The target was a bacterial plasmid stabilization system protein with this sequence: MPQLIWTPAALQDIQRLYRFLAEKDLNSAKRAVATIRHSVNILAHQPQVGRPVEEMDTEFREWPIDFGNSGYIALYHFDGHTAVLLAVRHQSEAGY

The starting binder was an antibody Fv, a pair of heavy-chain and light-chain variable domains: VH: QVQLVQSGAEVKKPGASVKVSCKAFGYTFTEFSIHWVRQAPGQGLEWVGWIKPGDGNTNYAQKFQGRVTMTRDTSISTAYMELSRLRSDDTAVYYCARSPLVDDDFDIWGQGTMVTVSS VL: DIQMTQSPSSVSASVGDRVTIACRASESINTILNWYQQRPGKAPQLLIYAASYLESGVPSRFSGSGSGTDFTLTINSLQPEDFATYYCQQISSSSLTFGGGTKLEIK

In silico complex, binder last:
């Protein structure tokens, strides 16, 4: 059964994104984390759905995640067998 | 693979204390919170509190404030819950469960530890 | 504390039936609600998080809905392994609370 592995860096990104929203609205912060977790679950079953990332090797892919009027982007690596979540950022952030 | 394994059943007299352990396997212990939930025989679930193993910070349900202490030993990936001044209505199965540090979804549960408080 | 009220406290149904379980919060919790299944003699297992998202490995016959104060868990085409007690849980506040549970019994 395919699995999505969360790296420590990806978990730290979730904590950073959570803290940013929680300063304004704790319930929105919890909803955002739930939305990200739910959306990336597809990568455990269909890891090829993400788009290739320009300037990176072909195993690196991005997955966009809608949330309200904005969204997040997940960076992951798929080697043909294992998907590894490397980073998550808000769509308005500059890079990883 | 990922699992939480708890210490064995305890029988205690009223007024005593009990310390239940919860050892984590198959994941990085400091990346998840550990929650404690109890269930009296034939009754529902009751949240006791959480500990964040990385910094040791805790949060206890008001009902248990002053009687519960949650600790951890990160070197052996083990969390502890100690409940003092036991009374008969503390008789329950005590579960540990993990959640991500920033939410409270309990995705992995220990097997439970029966604590019986009787004269 | 936010109180969670489940209804009914028990329900009897046959294999293949559709069962709906209700959970009501004493104040709005948006969608910050989980559902757990507890089979006899076992620890609870997460079924649904954020009111409507299925946990990995949970059969699609389970679904959750609701927002604000009123939530439902629905089991379509009940199976023998669904005989269990179901709990809702709010995680909207720092003091987490469970509903009283709904025991699902097979006729």
């Amino acid at each position: 059964m395919p699995q999505l592995i969360w790296t420590p860096a990806a978990l730290q990104d979730i904590q950073r994104l959570y803290r940013f929203l929680a300063e304004k609205d704790l319930n929105s912060a919890k909803r955002a984390v739930a939305t990200i977790r739910h959306s990336v679950n597809i990568l455990a079953h269909q890891p090829q759905v993400g788009r290739p990332v320009e300037e990176m090797d072909t195993e690196f892919r991005e997955w966009p995640i809608d949330f309200g009027n904005s969204g997040y982007i997940a960076l992951y690596h798929f080697d043909g067998h294992t998907a590894v979540l490397l980073a998550v950022r808000h769509q308005s952030e500059a890079g990883y | 693979q990922v699992q939480l394994v708890q210490s064995g059943a305890e029988v205690k007299k009223p007024g005593a204390s009990v310390k239940v352990s919860c050892k984590a396997f198959g994941y990085t212990f400091t990346e998840f919170s550990i929650h404690w939930v109890r269930q009296a025989p034939g009754q529902g679930l009751e949240w006791v509190g959480w500990i964040k193993p990385g910094d040791g910070n805790t949060n206890y349900a008001q009902k248990f404030q002053g009687r519960v202490t949650m600790t951890r030993d990160t070197s052996i990936s083990t969390a502890y819950m100690e409940l003092s001044r036991l009374r008969s209505d503390d008789t329950a199965v005590y579960y540990c469960a993990r959640s991500p540090l920033v939410d409270d979804d309990f995705d992995i549960w220990g097997q439970g530890t029966m604590v019986t408080v009787s004269s | 504390d936010i109180q969670m009220t489940q209804s009914p406290s028990s329900v009897s149904a046959s294999v293949g039936d559709r069962v709906t379980i209700a959970c009501r919060a004493s104040e709005s919790i948006n969608t910050i609600l989980n559902w757990y299944q507890q089979r006899p003699g076992k620890a609870p297992q997460l079924l649904i998080y954020a009111a409507s998202y299925l946990e990995s490995g949970v059969p699609s016959r389970f679904s959750g809905s609701g927002s604000g104060t009123d939530f439902t868990l629905t089991i379509n085409s009940l199976q023998p392994e669904d005989f269990a007690t179901y709990y809702c849980q709010q995680i909207s506040s720092s003091s987490l609370t469970f509903g009283g549970g709904t025991k699902l019994e097979i006729k």

The site lay on target helices and included nonpolar side chains such as Leu11, Val33 and Ala34 alongside the basic Lys30, Arg31 and Arg37. At the start, the heavy chain covered target Leu11, Gln15, Tyr18 and Val33, the light chain met Asn27, Arg31, Ala34 and His38, and both reached Lys30 and Arg37. Residues were numbered sequentially along each chain, without an antibody numbering scheme. Every structure and outcome here was predicted by computation, and none was measured.

## Step 1: Isoleucine at light-chain 53

The first swap put isoleucine in place of light-chain Tyr53, a CDR-L2 residue that rested against target Ala34 and His38. The variant scored below the start, which remained the running best. It could not be placed reliably on the target, so its contacts were unknown. A short, branched side chain may have been a poor substitute for a broad ring lying against the helix.

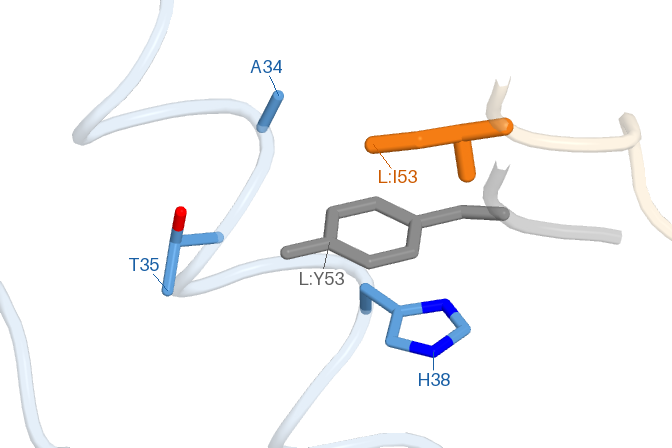
Isoleucine (orange) in place of light-chain Tyr53 (gray), with target Ala34, Thr35 and His38 in blue. The close-ups each come from a single predicted structure, whose polar contacts are dashed; some don't hold up in repeat predictions, and the text doesn't count them.

## Step 2: Aspartate at light-chain 30

Aspartate went in place of light-chain Asn30, which only grazed target Arg31 from CDR-L1. This design scored far above the start and became the running best. Asp30 lay against target Asn27 and Arg31 and formed a salt bridge with the arginine. Asparagine and aspartate are nearly the same size, so the gain probably came from setting a negative charge beside a positive one.

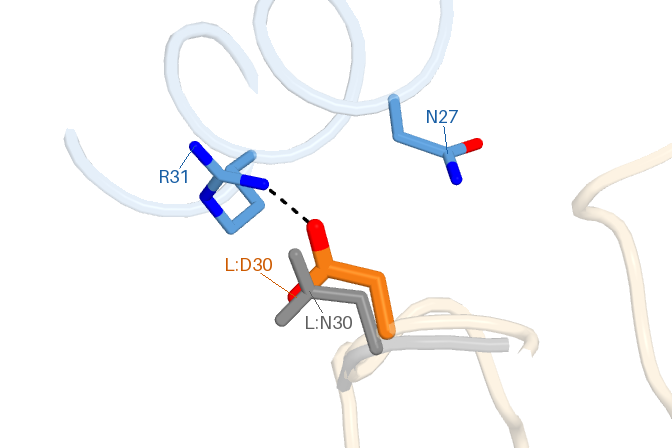
Aspartate in place of light-chain Asn30, with target Asn27 and Arg31.

## Step 3: Methionine at light-chain 91

In CDR-L3, light-chain Ile91 made a backbone hydrogen bond to target Lys30. With methionine in its place, the design scored about level with the running best, and isoleucine stayed. Met91 made the same bond, as one might expect of a contact that did not use its side chain.

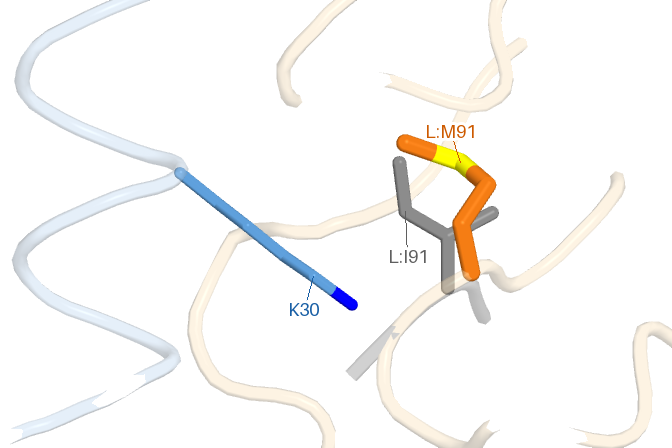
Methionine in place of light-chain Ile91, with target Lys30.

## Step 4: Valine at light-chain 29

Next came valine in place of light-chain Ile29, a CDR-L1 residue with no consistent target contact. The result was essentially a tie, leaving the running best unchanged. Valine did not engage the target either, and the loop apparently tolerated a side chain one carbon smaller.

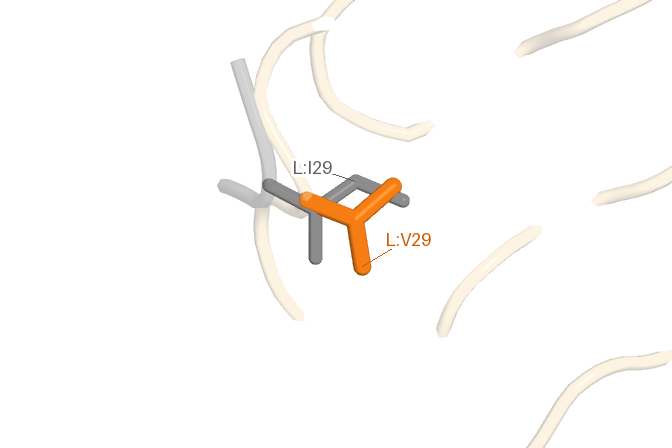
Valine in place of light-chain Ile29, with no target residue near enough to show.

## Step 5: Glutamate at light-chain 91

This step put glutamate in place of light-chain Ile91, whose backbone bonded to target Lys30. It scored on a par with the running best and was not kept. The hydrogen bond persisted, and elsewhere heavy-chain Asp103 gained a salt bridge to target Arg37, without evident benefit. Glu91 itself formed no salt bridge with Lys30, a reminder that nearby opposite charges do not always pair.

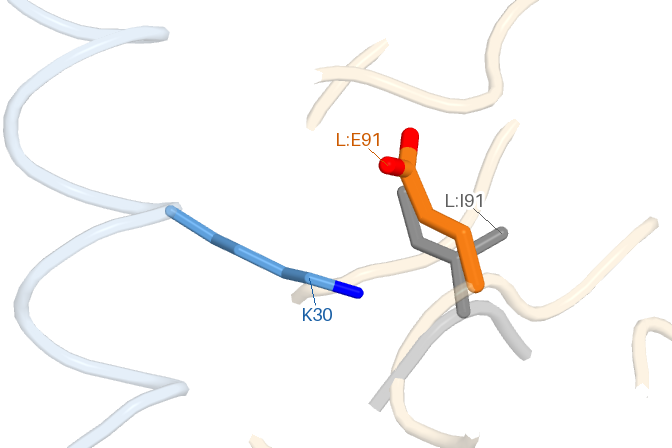
Glutamate in place of light-chain Ile91, with target Lys30.

## Step 6: Phenylalanine at heavy-chain 31

Heavy-chain Glu31, in CDR-H1, leaned on target Leu11. Phenylalanine in its place made no appreciable difference, so the running best stood. The ring touched target Pro8 as well as Leu11, but the wider nonpolar contact brought no predicted advantage, for reasons the contacts did not reveal.

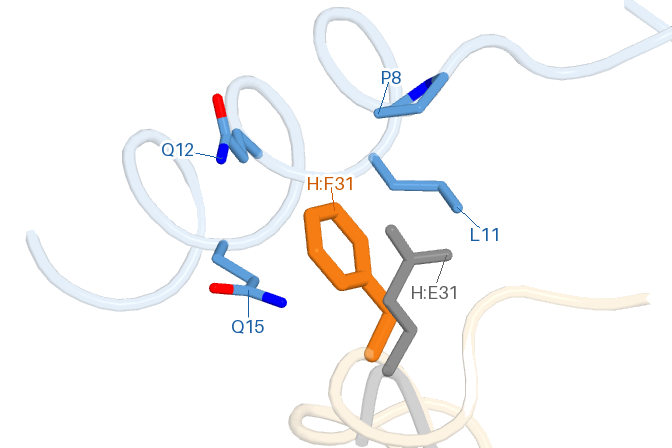
Phenylalanine in place of heavy-chain Glu31, with target Pro8, Leu11, Gln12 and Gln15.

## Step 7: Isoleucine at light-chain 53, with Asp30

Isoleucine was again put in place of light-chain Tyr53, the ring against target Ala34 and His38, now with light-chain Asp30 present. The variant scored far below the running best and was dropped. Once more, no dependable binding geometry emerged. A loss in both backgrounds suggested that the tyrosine supplied something the Asp30 salt bridge could not replace.

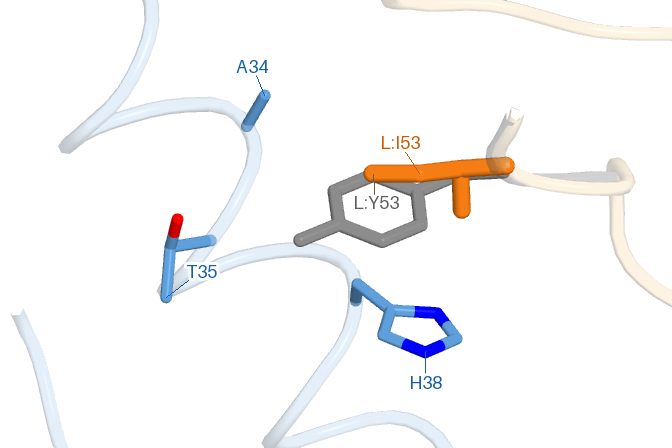
Isoleucine in place of light-chain Tyr53, with target Ala34, Thr35 and His38.

## Step 8: Asparagine at light-chain 31

Asparagine went in place of light-chain Thr31, a CDR-L1 residue that brushed target Arg31. This scored below the running best, and threonine was retained. Asn31 pressed more closely on Arg31, while neighboring light-chain Asp30 lost its packing against target Asn27 and Arg31. The new contact seemed to come at the expense of a more useful one.

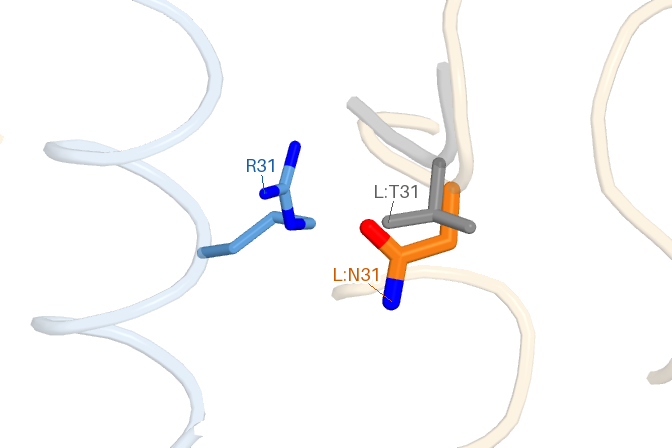
Asparagine in place of light-chain Thr31, with target Arg31.

## Step 9: Leucine at light-chain 29

Light-chain Ile29 still had no lasting contact with the target when leucine was tried in its place. The two designs scored about alike, and the running best was unchanged. Leu29 just reached target Asn27, while light-chain Ser92 lost its hydrogen bond to that residue. Either the changes offset each other or neither mattered much.

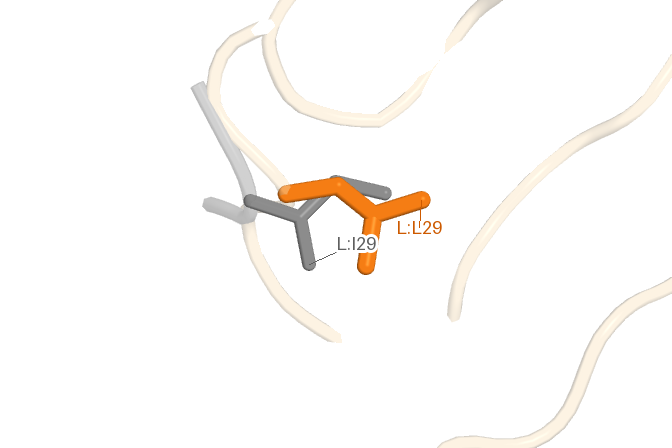
Leucine in place of light-chain Ile29, with no target residue close enough to draw.

## Step 10: Leucine at light-chain 30

This swap put leucine in place of light-chain Asp30, which touched target Asn27 and paired with Arg31. It scored far below the running best, so aspartate stayed. The modelled complex was too uncertain for its contacts to be read. Leucine branches much as aspartate does but has no charge, which pointed to the missing salt bridge, perhaps compounded by a greasy group among polar neighbors.

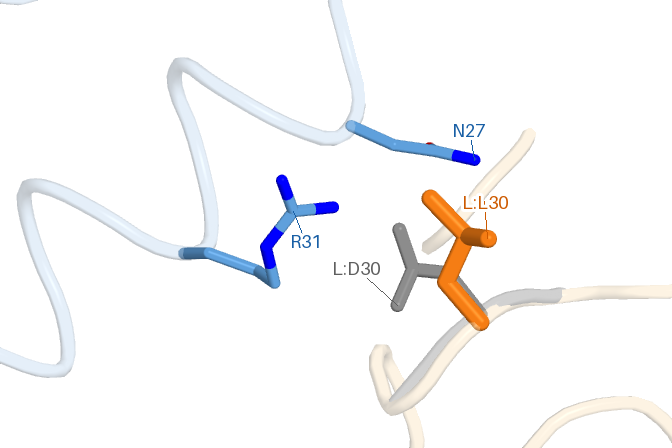
Leucine in place of light-chain Asp30, overlaid on the earlier design's pose, with target Asn27 and Arg31.

## Step 11: Glutamine at light-chain 93

Glutamine was tried in place of light-chain Ser93, which made glancing contact with target Lys30 from CDR-L3. The variant roughly matched the running best and was not carried forward. Despite its longer reach, Gln93 also only skimmed Lys30, suggesting a position at the margin of the interface.

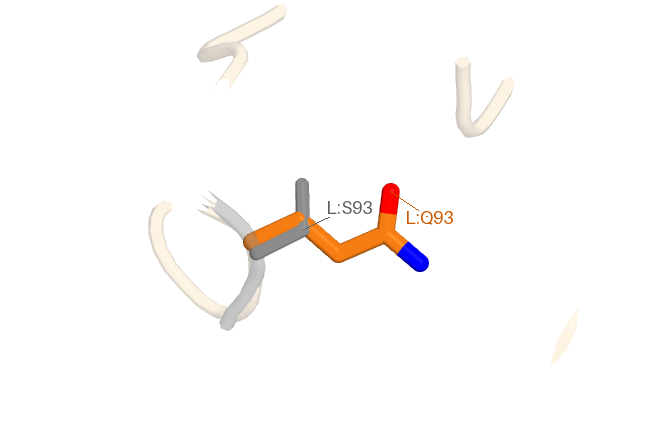
Glutamine in place of light-chain Ser93, with no target residue near enough to show.

## Step 12: Phenylalanine at light-chain 32

In the running best, light-chain Ile32 of CDR-L1 sat against target Lys30. With phenylalanine in its place, the design scored above the running best and replaced it. The ring spread across target Asn27, Lys30 and Arg31. Lysine and arginine have long hydrocarbon stems beneath their charged tips, and covering these plausibly helped.

Other contacts shifted too. Heavy-chain Glu31 gained a hydrogen bond to target Gln12, light-chain Asp30 and Ser92 lost their packing and hydrogen bond, respectively, with target Asn27, and light-chain Tyr49 no longer rested on target Ala34. The gain may therefore have reflected some resettling of the interface as well.

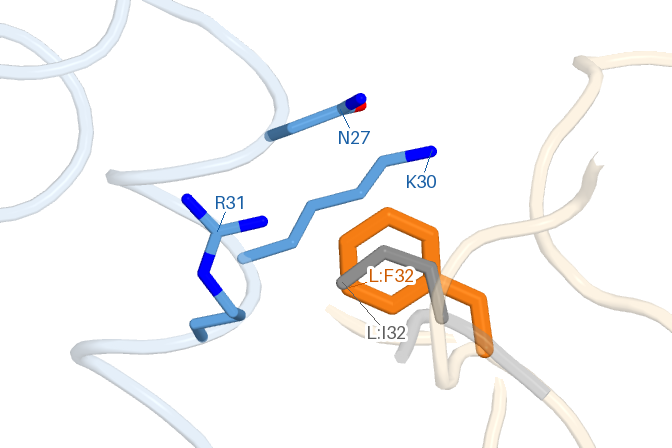
Phenylalanine in place of light-chain Ile32, with target Asn27, Lys30 and Arg31.

## Step 13: Glutamine at heavy-chain 31

Glutamine went in place of heavy-chain Glu31, which now touched target Leu11 and hydrogen-bonded to Gln12. The design scored about even with the running best, and glutamate remained. Gln31 lay against target Pro8 and Leu11 and bonded to the backbone of Pro8. Its amide apparently traded one hydrogen bond for another of similar worth.

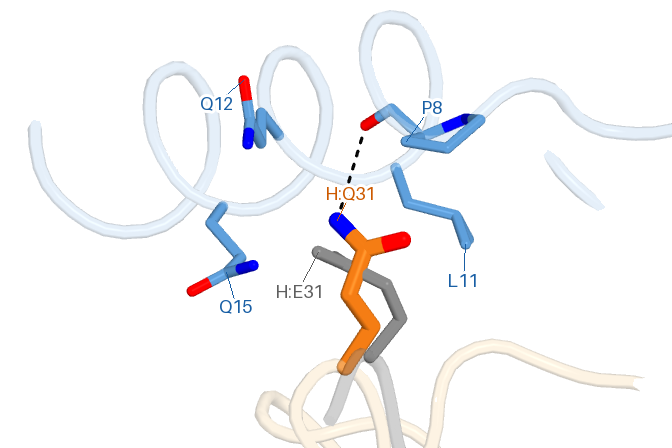
Glutamine in place of heavy-chain Glu31, with target Pro8, Leu11, Gln12 and Gln15.

## Step 14: Tyrosine at light-chain 30

Tyrosine was put in place of light-chain Asp30, the salt-bridge partner of target Arg31. The variant scored far below the running best and was set aside. Its position on the target could not be established. Tyrosine, like leucine and asparagine, lacks a negative charge, and all had fared much worse here than aspartate, which made charge the likeliest common explanation.

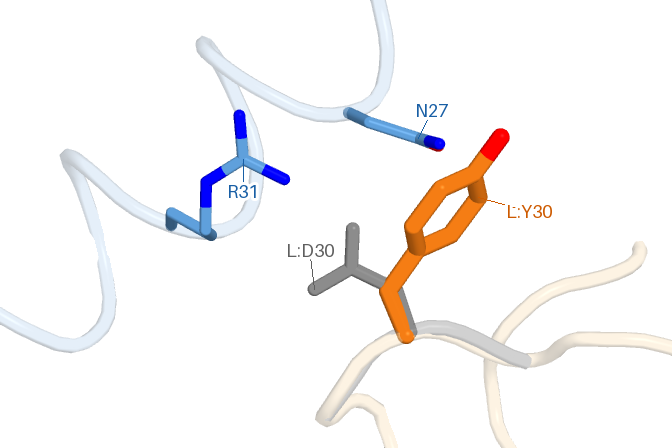
Tyrosine in place of light-chain Asp30, overlaid on the earlier design's pose, with target Asn27 and Arg31.

## Step 15: Leucine at heavy-chain 100

Leucine went in place of heavy-chain Pro100, a CDR-H3 residue without regular target contact. This design scored above the running best and took over from it. Leu100 made only light contact with target Leu11, Val33 and Arg37, which hardly explained the gain alone. Leucine may have partly filled a gap, or removing proline's ring may have freed the loop to settle better.

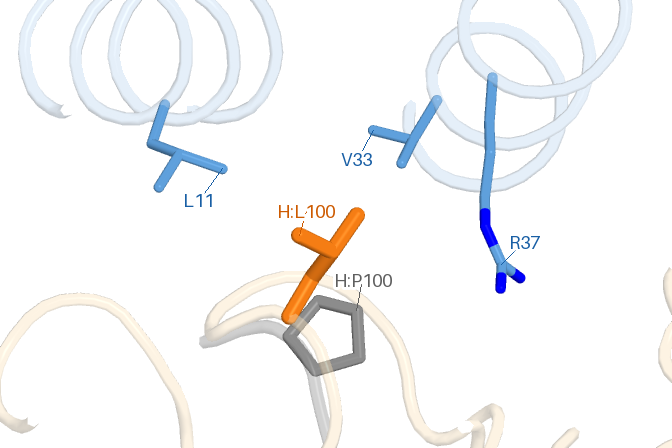
Leucine in place of heavy-chain Pro100, with target Leu11, Val33 and Arg37.

## The resulting design

The best design overall came from step 15 and carried light-chain Asp30, light-chain Phe32 and heavy-chain Leu100. It scored far above the start, and its interface was predicted with confidence.

Its sequences were: VH: QVQLVQSGAEVKKPGASVKVSCKAFGYTFTEFSIHWVRQAPGQGLEWVGWIKPGDGNTNYAQKFQGRVTMTRDTSISTAYMELSRLRSDDTAVYYCARSLLVDDDFDIWGQGTMVTVSS VL: DIQMTQSPSSVSASVGDRVTIACRASESIDTFLNWYQQRPGKAPQLLIYAASYLESGVPSRFSGSGSGTDFTLTINSLQPEDFATYYCQQISSSSLTFGGGTKLEIK

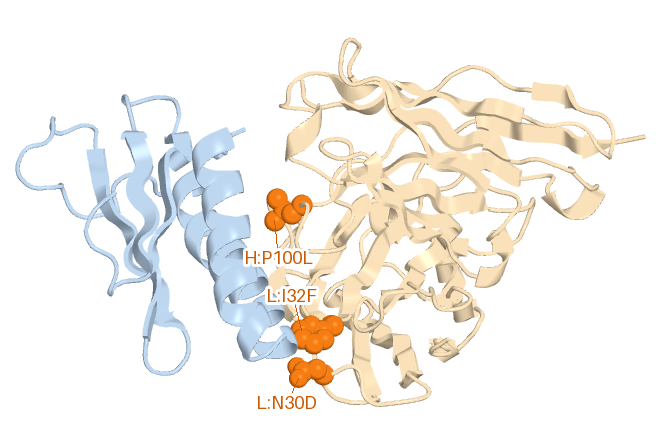
The whole final complex, with the target pale blue, the binder pale orange and the side chains that differ from the start as orange spheres.

## What this target wanted

The predictions favored acidic side chains facing the target's arginines. The clearest case was light-chain Asp30 opposite target Arg31. In the final model, target Arg37 also paired with heavy-chain Asp105 and Asp107 and light-chain Glu55, although no swap tested those positions.

They also favored aromatic rings along the same helical stretch: light-chain Phe32 over target Asn27, Lys30 and Arg31, and light-chain Tyr53 over target Ala34 and His38. At heavy-chain 100, leucine was preferred to proline. Further, untested packing came from light-chain Tyr49 on target Arg37 and His38, heavy-chain Phe32 on target Leu11, and heavy-chain Val102 on target Gln15, Tyr18 and Val33.

Light-chain 29, 91 and 93 and heavy-chain 31 accepted the alternatives tried, with no clear gain even when contacts were added. The predictions argued against an uncharged residue at light-chain 30, isoleucine instead of the ring at light-chain 53, and asparagine at light-chain 31, where it appeared to disturb the neighboring aspartate.